Nanobody mutations against a Lacticaseibacillus DNA methyltransferase

The target is methylated-DNA--[protein]-cysteine S-methyltransferase, a DNA repair protein from Lacticaseibacillus, and the binder is a 114-residue nanobody. All structures and binding effects here come from computation rather than experiment.

Target sequence (possibly one domain): MSYQYEFVDTNMGRFLLMSRADRLVYVGGPQSQLEDAREMLHLTDDAQFEANALAPGLVASFRTLLTGETTPMDPCLYAVHGTDFQQTVYEQLRAVPFGETRTYSQLAEAIGRPNSVRAVAHAVAQNPLLIVQPCHRIVPKAGGIGQYSGGRDLKRKLLDFEAGKCVDLPM

Starting nanobody: QVQLVESGGGLVQAEGSLRLSCLVSGDIFFNSNLGWYRQAPGKQREFVARIRPDGSTRYADSVRGRFTISKDNSKKTLYLQMGSLQPEDTAVYYCRLFSSFGYWGQGTQVTVSS

In silico complex, binder last:
């Protein structure tokens, strides 16, 4: 299997983007490495990686998500790895609009599994496509920002950005 | 809130051994792939080893046969046993939780003198 990847610098940090067959399959937050993608996608040892080989349209489409554009990425531009349960969670995750948040319990209720909040939280934590699938919009009921892959700073920056706040968080 | 706290680094002579520890707060320890990365001066952070909940392991080629990753579920602690250490192993070693967002510890310095 051949995968293309690129490190993309943005005002929210450096992201690792990975594609297969001209569709994004992985977006990792700051300080992500190829081995993170290998683990998250369950890639075999013989997977081959081509640096700086993403189609320009994929990078441009990804950058648009960070400009305040509320339109989700065209589904033809990405492919979501995951179990049937994860796919169900990610479908509802993608439905959370820009500038809004949901709790993990609300997400569990939305998929018809209100007693599976821990399993839902685990699936959200395994999201292979940061930003494209907006897991930063899922927060704990107690009003904190919760656990997130890009560090607490990235999730805070994204939520503040979407709420129209000035983003200036210490690292 | 999840925290990853590394310890066990230090100065060691070539061919020596060290064991690193990473204490993981919270029950996420049990269902997560856990691992170690390292960053030498002037280089990018690189993968060292990881262990899955089922106990399966994976190692970078540069450390295979010299390093052993393990965990103790009762103590929520991840370990890296490092043997046959060489100056090239000098780095800050980071504990890693392999989730979509992941979490890093603050790192522990390992210095191998020739």
């Amino acid at each position: 299997m051949s995968y293309q990847y690129e490190f993309v610098d943005t005002n929210m940090g450096r992201f690792l983007l990975m594609s297969r067959a001209d569709r994004l399959v992985y977006v990792g937050g700051p300080q992500s490495q190829l081995e993170d993608a290998r683990e998250m996608l369950h890639l075999t040892d013989d997977a081959q990686f081509e640096a700086n080989a993403l189609a320009p349209g994929l990078v441009a489409s990804f950058r648009t998500l960070l400009t305040g554009e509320t339109t989700p990425m065209d589904p033809c531009l990405y492919a979501v790895h995951g179990t049937d349960f994860q796919q169900t969670v990610y479908e509802q995750l993608r439905a959370v609009p820009f500038g809004e948040t949901r709790t993990y319990s609300q997400l569990a209720e939305a998929i018809g599994r209100p007693n599976s909040v821990r399993a839902v939280a685990h699936a959200v934590a395994q999201n292979p496509l940061l930003i494209v699938q907006p897991c930063h919009r899922i927060v704990p009921k107690a009003g904190g920002i919760g656990q997130y892959s890009g560090g607490r700073d990235l999730k805070r920056k994204l939520l503040d950005f979407e709420a129209g706040k000035c983003v200036d968080l210490p690292m | 809130q999840v925290q990853l706290v590394e310890s066990g680094g230090g100065l060691v002579q070539a061919e020596g051994s060290l064991r690193l520890s990473c204490l993981v707060s919270g029950d996420i320890f049990f269902n997560s792939n856990l691992g170690w990365y390292r960053q030498a001066p002037g280089k990018q952070r690189e993968f060292v080893a990881r262990i899955r909940p089922d106990g399966s392991t994976r190692y970078a080629d540069s450390v295979r046969g010299r390093f052993t990753i393990s965990k103790d579920n009762s103590k929520k602690t991840l370990y890296l046993q490092m043997g046959s250490l060489q100056p090239e192993d000098t780095a800050v070693y980071y504990c890693r939780l392999f989730s979509s967002f992941g979490y890093w510890g603050q790192g522990t310095q390992v210095t191998v003198s020739s």

Numbering runs sequentially along each chain, without antibody conventions. The starting design faces an acidic target helix, where binder R50 and R52 form salt bridges with E39, R58 with E35, and R96 with D36. Binder D27 pairs with target R118, while CDR3 lies against target A125, N127, L130, C135, Y148 and S149. Each mutant is built on, and compared with, the baseline: the best design so far.

1. Does F101V weaken or strengthen the nanobody's grip on the target? Prediction: it weakens it. In the baseline, this CDR3 phenylalanine packs against target L130, C135, Y148 and S149. With valine, no reliable bound pose emerges. Valine is also hydrophobic, but may be too short to fill this site. The baseline stays.

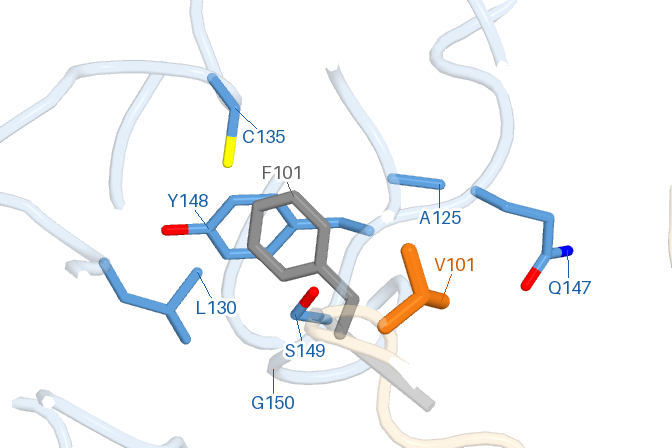
F101V near target L130, C135 and Y148, with the old side chain gray, the new one orange and target residues blue. The close-ups each come from a single predicted structure, whose polar contacts are dashed; the description keeps to bonds found in a majority of the models.

2. Is S100H a good idea or a bad idea for binding? Prediction: a bad idea, as binding drops. This CDR3 serine hydrogen bonds to the target backbone at V124, A125 and N127. The histidine mutant cannot be placed with confidence, probably because a ring does not fit where a small hydroxyl sits so close to the main chain. Serine is kept.

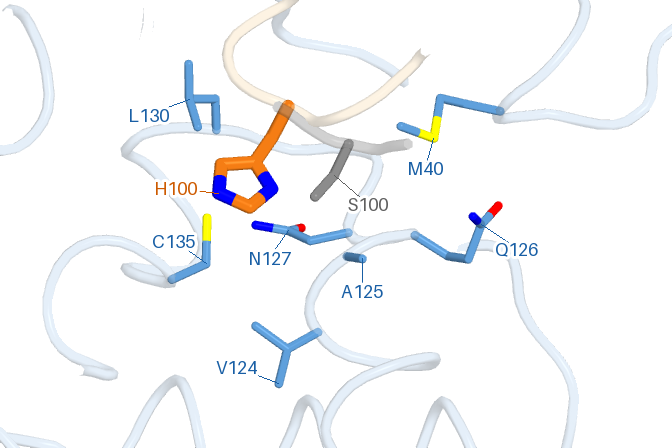
S100H with target V124, A125 and N127.

3. Does R52L disrupt association with the target? Prediction: yes, association is disrupted. R52, in CDR2, forms a salt bridge with target E39. Leucine offers that carboxylate neither charge nor hydrogen bonds, which likely explains why the mutant has no dependable pose. Arginine remains.

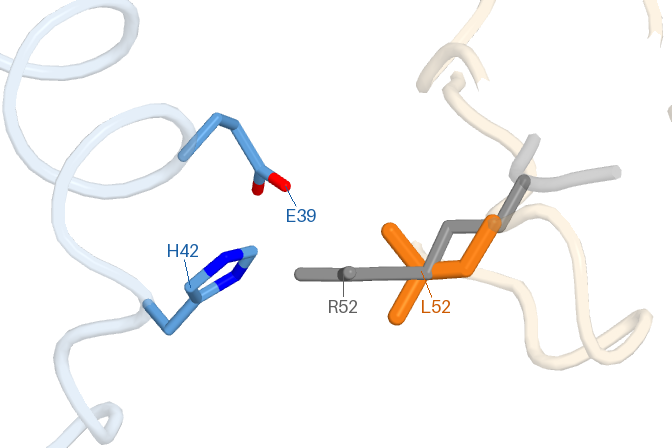
R52L with target E39 and H42.

4. After Y103G, does binding go down? Prediction: no, it goes up greatly. The CDR3 tyrosine only grazes target Q147, and glycine only grazes Y148 and S149. The gains lie elsewhere: binder V2 and I28 now pack against target Y148, and binder R50 adds a salt bridge with D45. Removing the ring may let the nanobody settle closer to the target's Y148 loop. This mutant becomes the baseline.

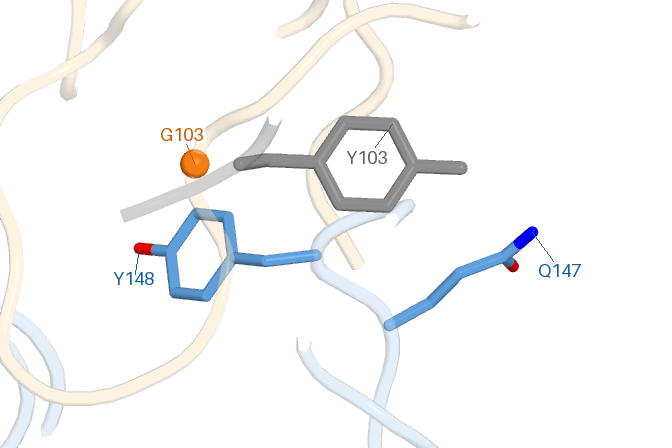
Y103G with target Q147 and Y148.

5. Does G102Y loosen or tighten the grip? Prediction: it loosens it considerably. This CDR3 glycine lies lightly along target Y148 through G151, whereas tyrosine just brushes Q147. Binder F101 gains target A125 but loses L130, and binder V2 and I28 both leave Y148. The ring seems to hold the two loops apart, so glycine stays.

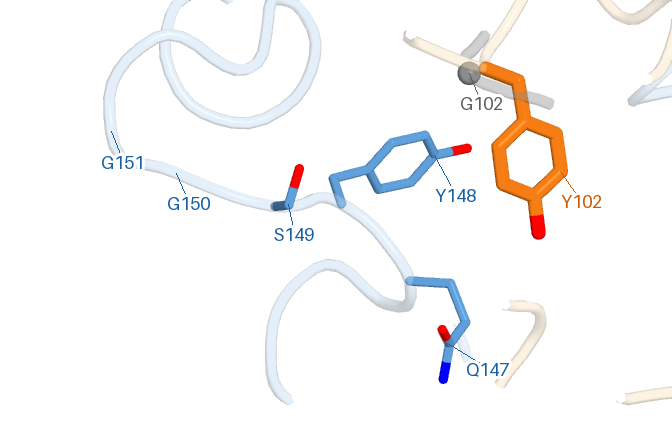
G102Y beside the target loop from Q147 to G151.

6. Is S99G good or bad for binding? Prediction: bad, with a steep drop. Serine at this CDR3 position packs against target A125, and the glycine mutant has no trustworthy pose. Losing the side chain removes that packing and may leave the loop too flexible. The mutation is discarded.

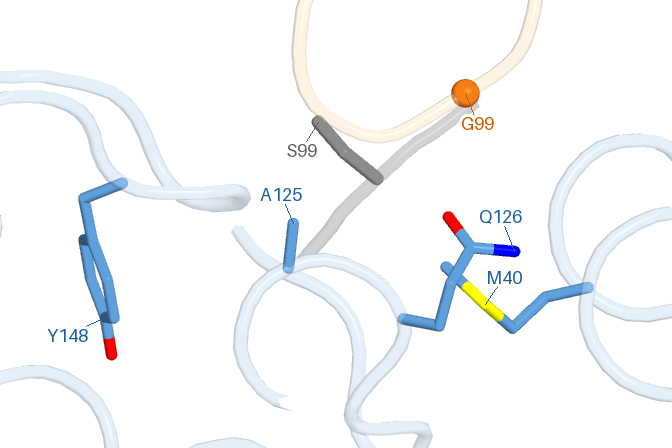
S99G with target A125, Q126 and Y148.

7. Does N33H/F101I disrupt association? Prediction: no, association is promoted. In CDR1, N33 hydrogen bonds to and packs against target E39, and histidine does both with E39 and H42. In CDR3, F101 by now touches target L130, C135, H136, L154, K155 and L158, while isoleucine makes a smaller patch on C135 and Y148. Binder I28 loses target Y148. This mutant alone cannot divide the credit, and both mutations enter the baseline.

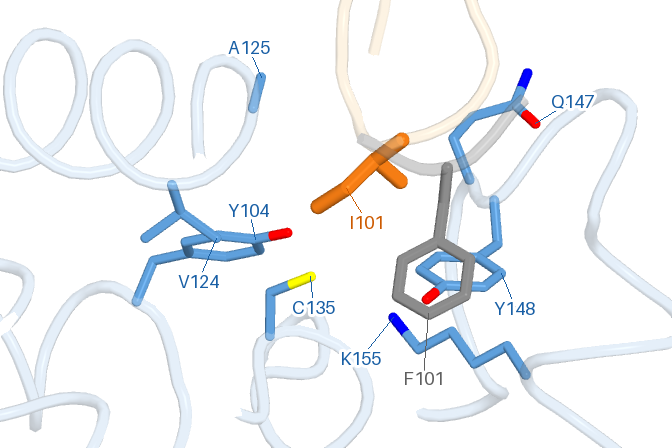
F101I with target V124, A125, C135 and Y148.

8. Does binding fall after H33Q/S100N? Prediction: yes, it falls sharply. Binder Q33 hydrogen bonds only to the backbone of target E39, giving up H42. Binder N100 keeps backbone bonds to target V124, A125 and N127 and adds packing on A125 and L130. Elsewhere, binder R58 gains a salt bridge with target E39, but R50 loses D45, R52 loses L43, and I101 loses C135. Either mutation could be responsible, and neither is kept.

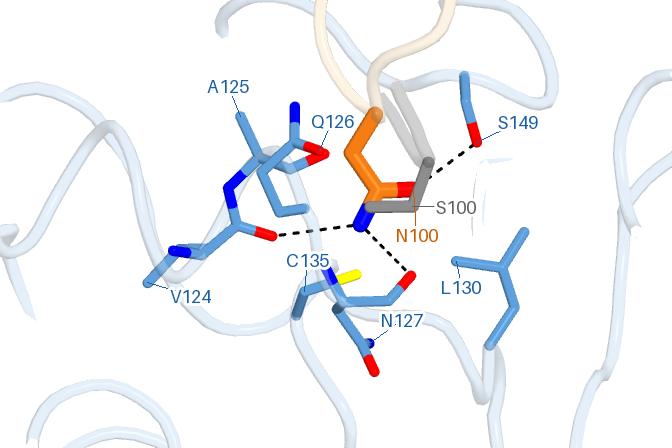
S100N with target V124, A125, N127 and L130.

9. Does R52G weaken or strengthen the grip? Prediction: it weakens it greatly. In this baseline, R52 both pairs with target E39 and hydrogen bonds to the backbone of L43. Glycine can replace neither contact, and no convincing pose is found. Together with R52L, this suggests a need for arginine's charge and reach, so R52 stays.

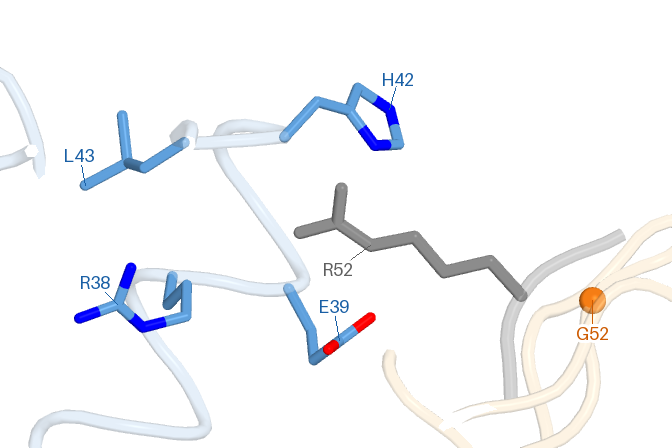
R52G with target E39, H42 and L43.

10. Is F98N a good move for binding? Prediction: no, binding drops heavily. This CDR3 ring packs against target D36 and E39, while its backbone hydrogen bonds to Q126. The asparagine mutant yields no reliable pose. Even beside acidic residues, a broad nonpolar face appears more useful here than a small amide. Phenylalanine is retained.

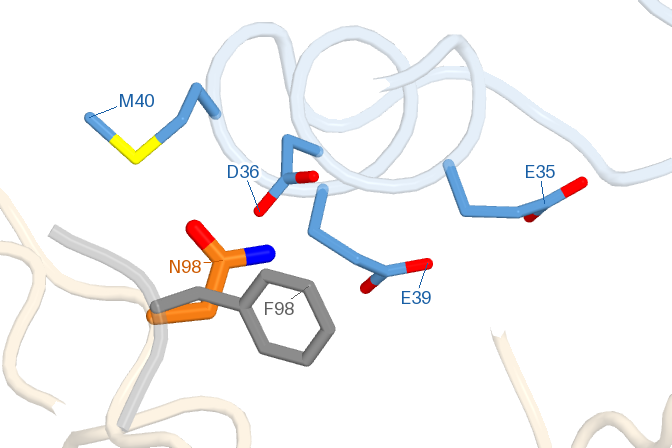
F98N, laid onto the earlier design's pose, with target D36, E39 and M40.

11. Does T57A/S99K disturb association? Prediction: yes, severely. CDR2 position 57 only skims target D45, as either threonine or alanine. Binder K99 leaves target A125 for E39, M40, H42 and Q126, and the pose shifts. Binder I101 gains target Q147, but H33 loses its packing on H42, F98 its bond to Q126, and S100 its bond to V124. The long lysine is the likelier cause, though it is not tested alone. Both mutations are dropped.

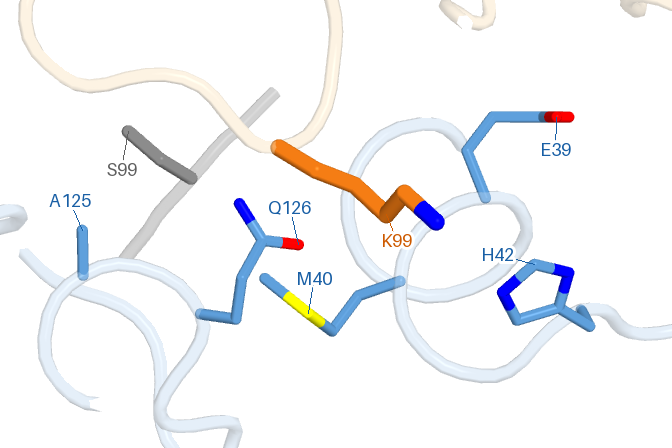
S99K with target E39, M40, H42 and A125.

12. After I28F/T57G, does binding go down? Prediction: no, it stays about level. In CDR1, phenylalanine extends isoleucine's contact with target H122 to A121 and A125, while binder position 57 still hardly meets D45. Binder H33 and S100 gain bonds to the backbone of target E39 and S149, respectively, and binder I101 trades C135 for Q147. The added contacts bring no clear benefit, and the baseline is unchanged.

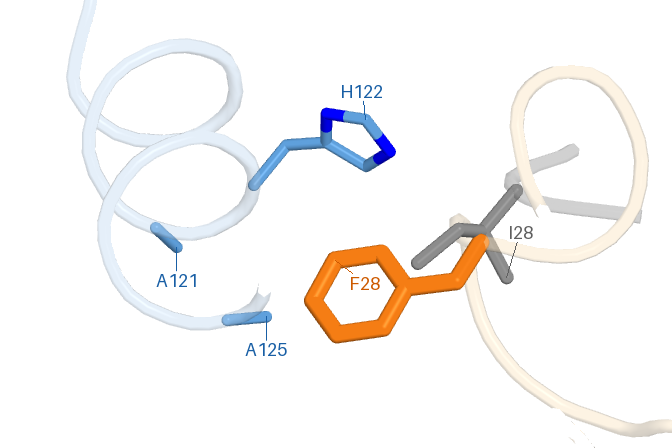
I28F with target A121, H122 and A125.

13. Does G103R strengthen or weaken the grip? Prediction: it weakens it drastically. Binder G103 makes only a glancing contact with target S149, yet arginine here leaves no credible pose. Both tyrosine and arginine fare far worse than glycine, suggesting that this position needs clearance or glycine's backbone freedom. G103 stays.

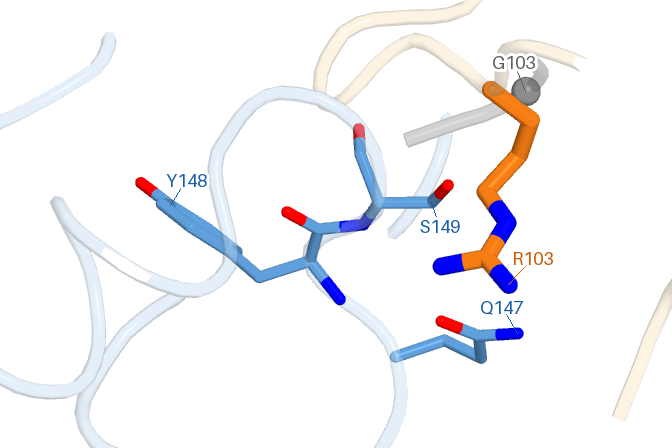
G103R, laid onto the earlier design's pose, with target Q147, Y148 and S149.

14. Is I101F a good idea or a bad one? Prediction: neither, as binding holds roughly steady. Binder I101 packs against target C135 and Y148, and the restored phenylalanine against L130, C135, H136, L154 and K155. Either hydrophobic side chain seems to serve. Because this mutant keeps H33, it points to N33H as the main source of the gain in mutant 7. The baseline keeps isoleucine.

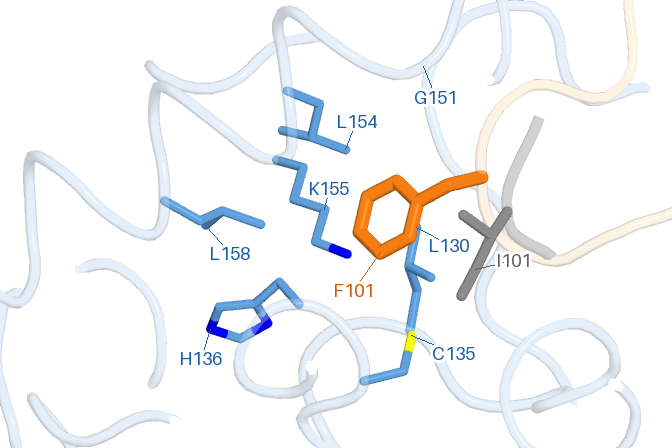
I101F with target L130, C135, H136, L154 and K155.

15. Does T57Y disrupt association? Prediction: no, association is essentially unaffected. Like threonine, tyrosine scarcely reaches target D45. This CDR2 position appears to sit at the rim of the interface, where extra bulk makes little difference. Threonine remains.

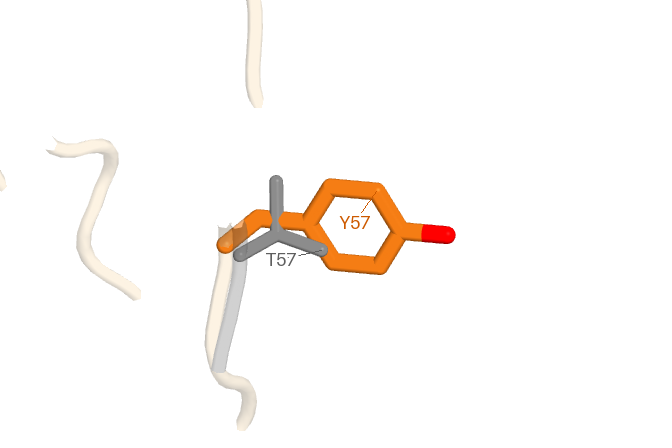
T57Y, with no target residue close enough to be drawn.

16. Does binding decline after S99V? Prediction: no, it rises. Valine keeps serine's packing on target A125 and adds Y148. Binder I28 and L97 also gain packing on Y148, and binder V2 forms a backbone hydrogen bond with target S149, although S100 loses hydrogen bonds to the backbone of V124 and A125. A compact nonpolar side chain probably helps gather a hydrophobic cluster around the target tyrosine. This mutant becomes the baseline.

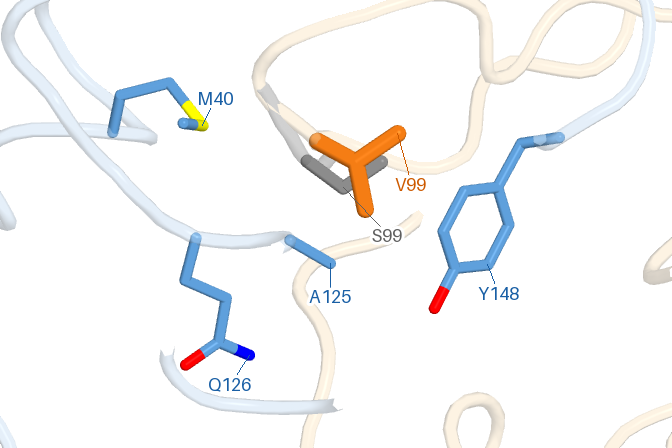
S99V with target A125, Q126 and Y148.

The best design overall is mutant 16, which carries N33H/S99V/F101I/Y103G. Its interface is modelled with confidence, and it is predicted to bind far better than the starting design.

Final nanobody: QVQLVESGGGLVQAEGSLRLSCLVSGDIFFNSHLGWYRQAPGKQREFVARIRPDGSTRYADSVRGRFTISKDNSKKTLYLQMGSLQPEDTAVYYCRLFVSIGGWGQGTQVTVSS

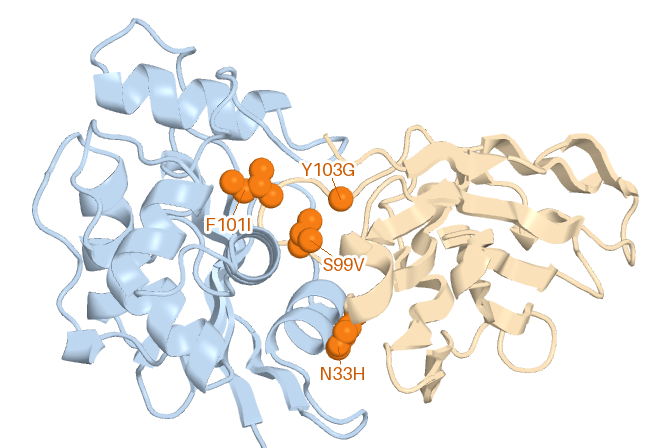
The final complex, with the target pale blue, the binder pale orange and side chains that differ from the start as orange spheres.

Along the target's acidic helix, the predictions favor arginine at binder position 52 for E39, phenylalanine at 98 against D36 and E39, and histidine at 33 to reach both E39 and H42. Binder R50, R58 and R96 add salt bridges to the acidic patch, and D27 pairs with target R118, though none of these is tested by mutation.

Around target A125, C135 and Y148, the predictions favor a closely fitted CDR3: compact, nonpolar valine at 99, small, polar serine at 100, and isoleucine or phenylalanine at 101. Glycines at 102 and 103 appear to let the nanobody approach target Y148 and S149, where binder G103 and W104 make backbone hydrogen bonds in the final design. Binder position 57 looks tolerant, and 28 may accept a ring.

The predictions argue against bulk at binder positions 100, 102 and 103, and against replacing R52 with an uncharged residue or F98 with a small polar one. They also disfavor valine at 101, glycine at 99, and probably lysine at 99.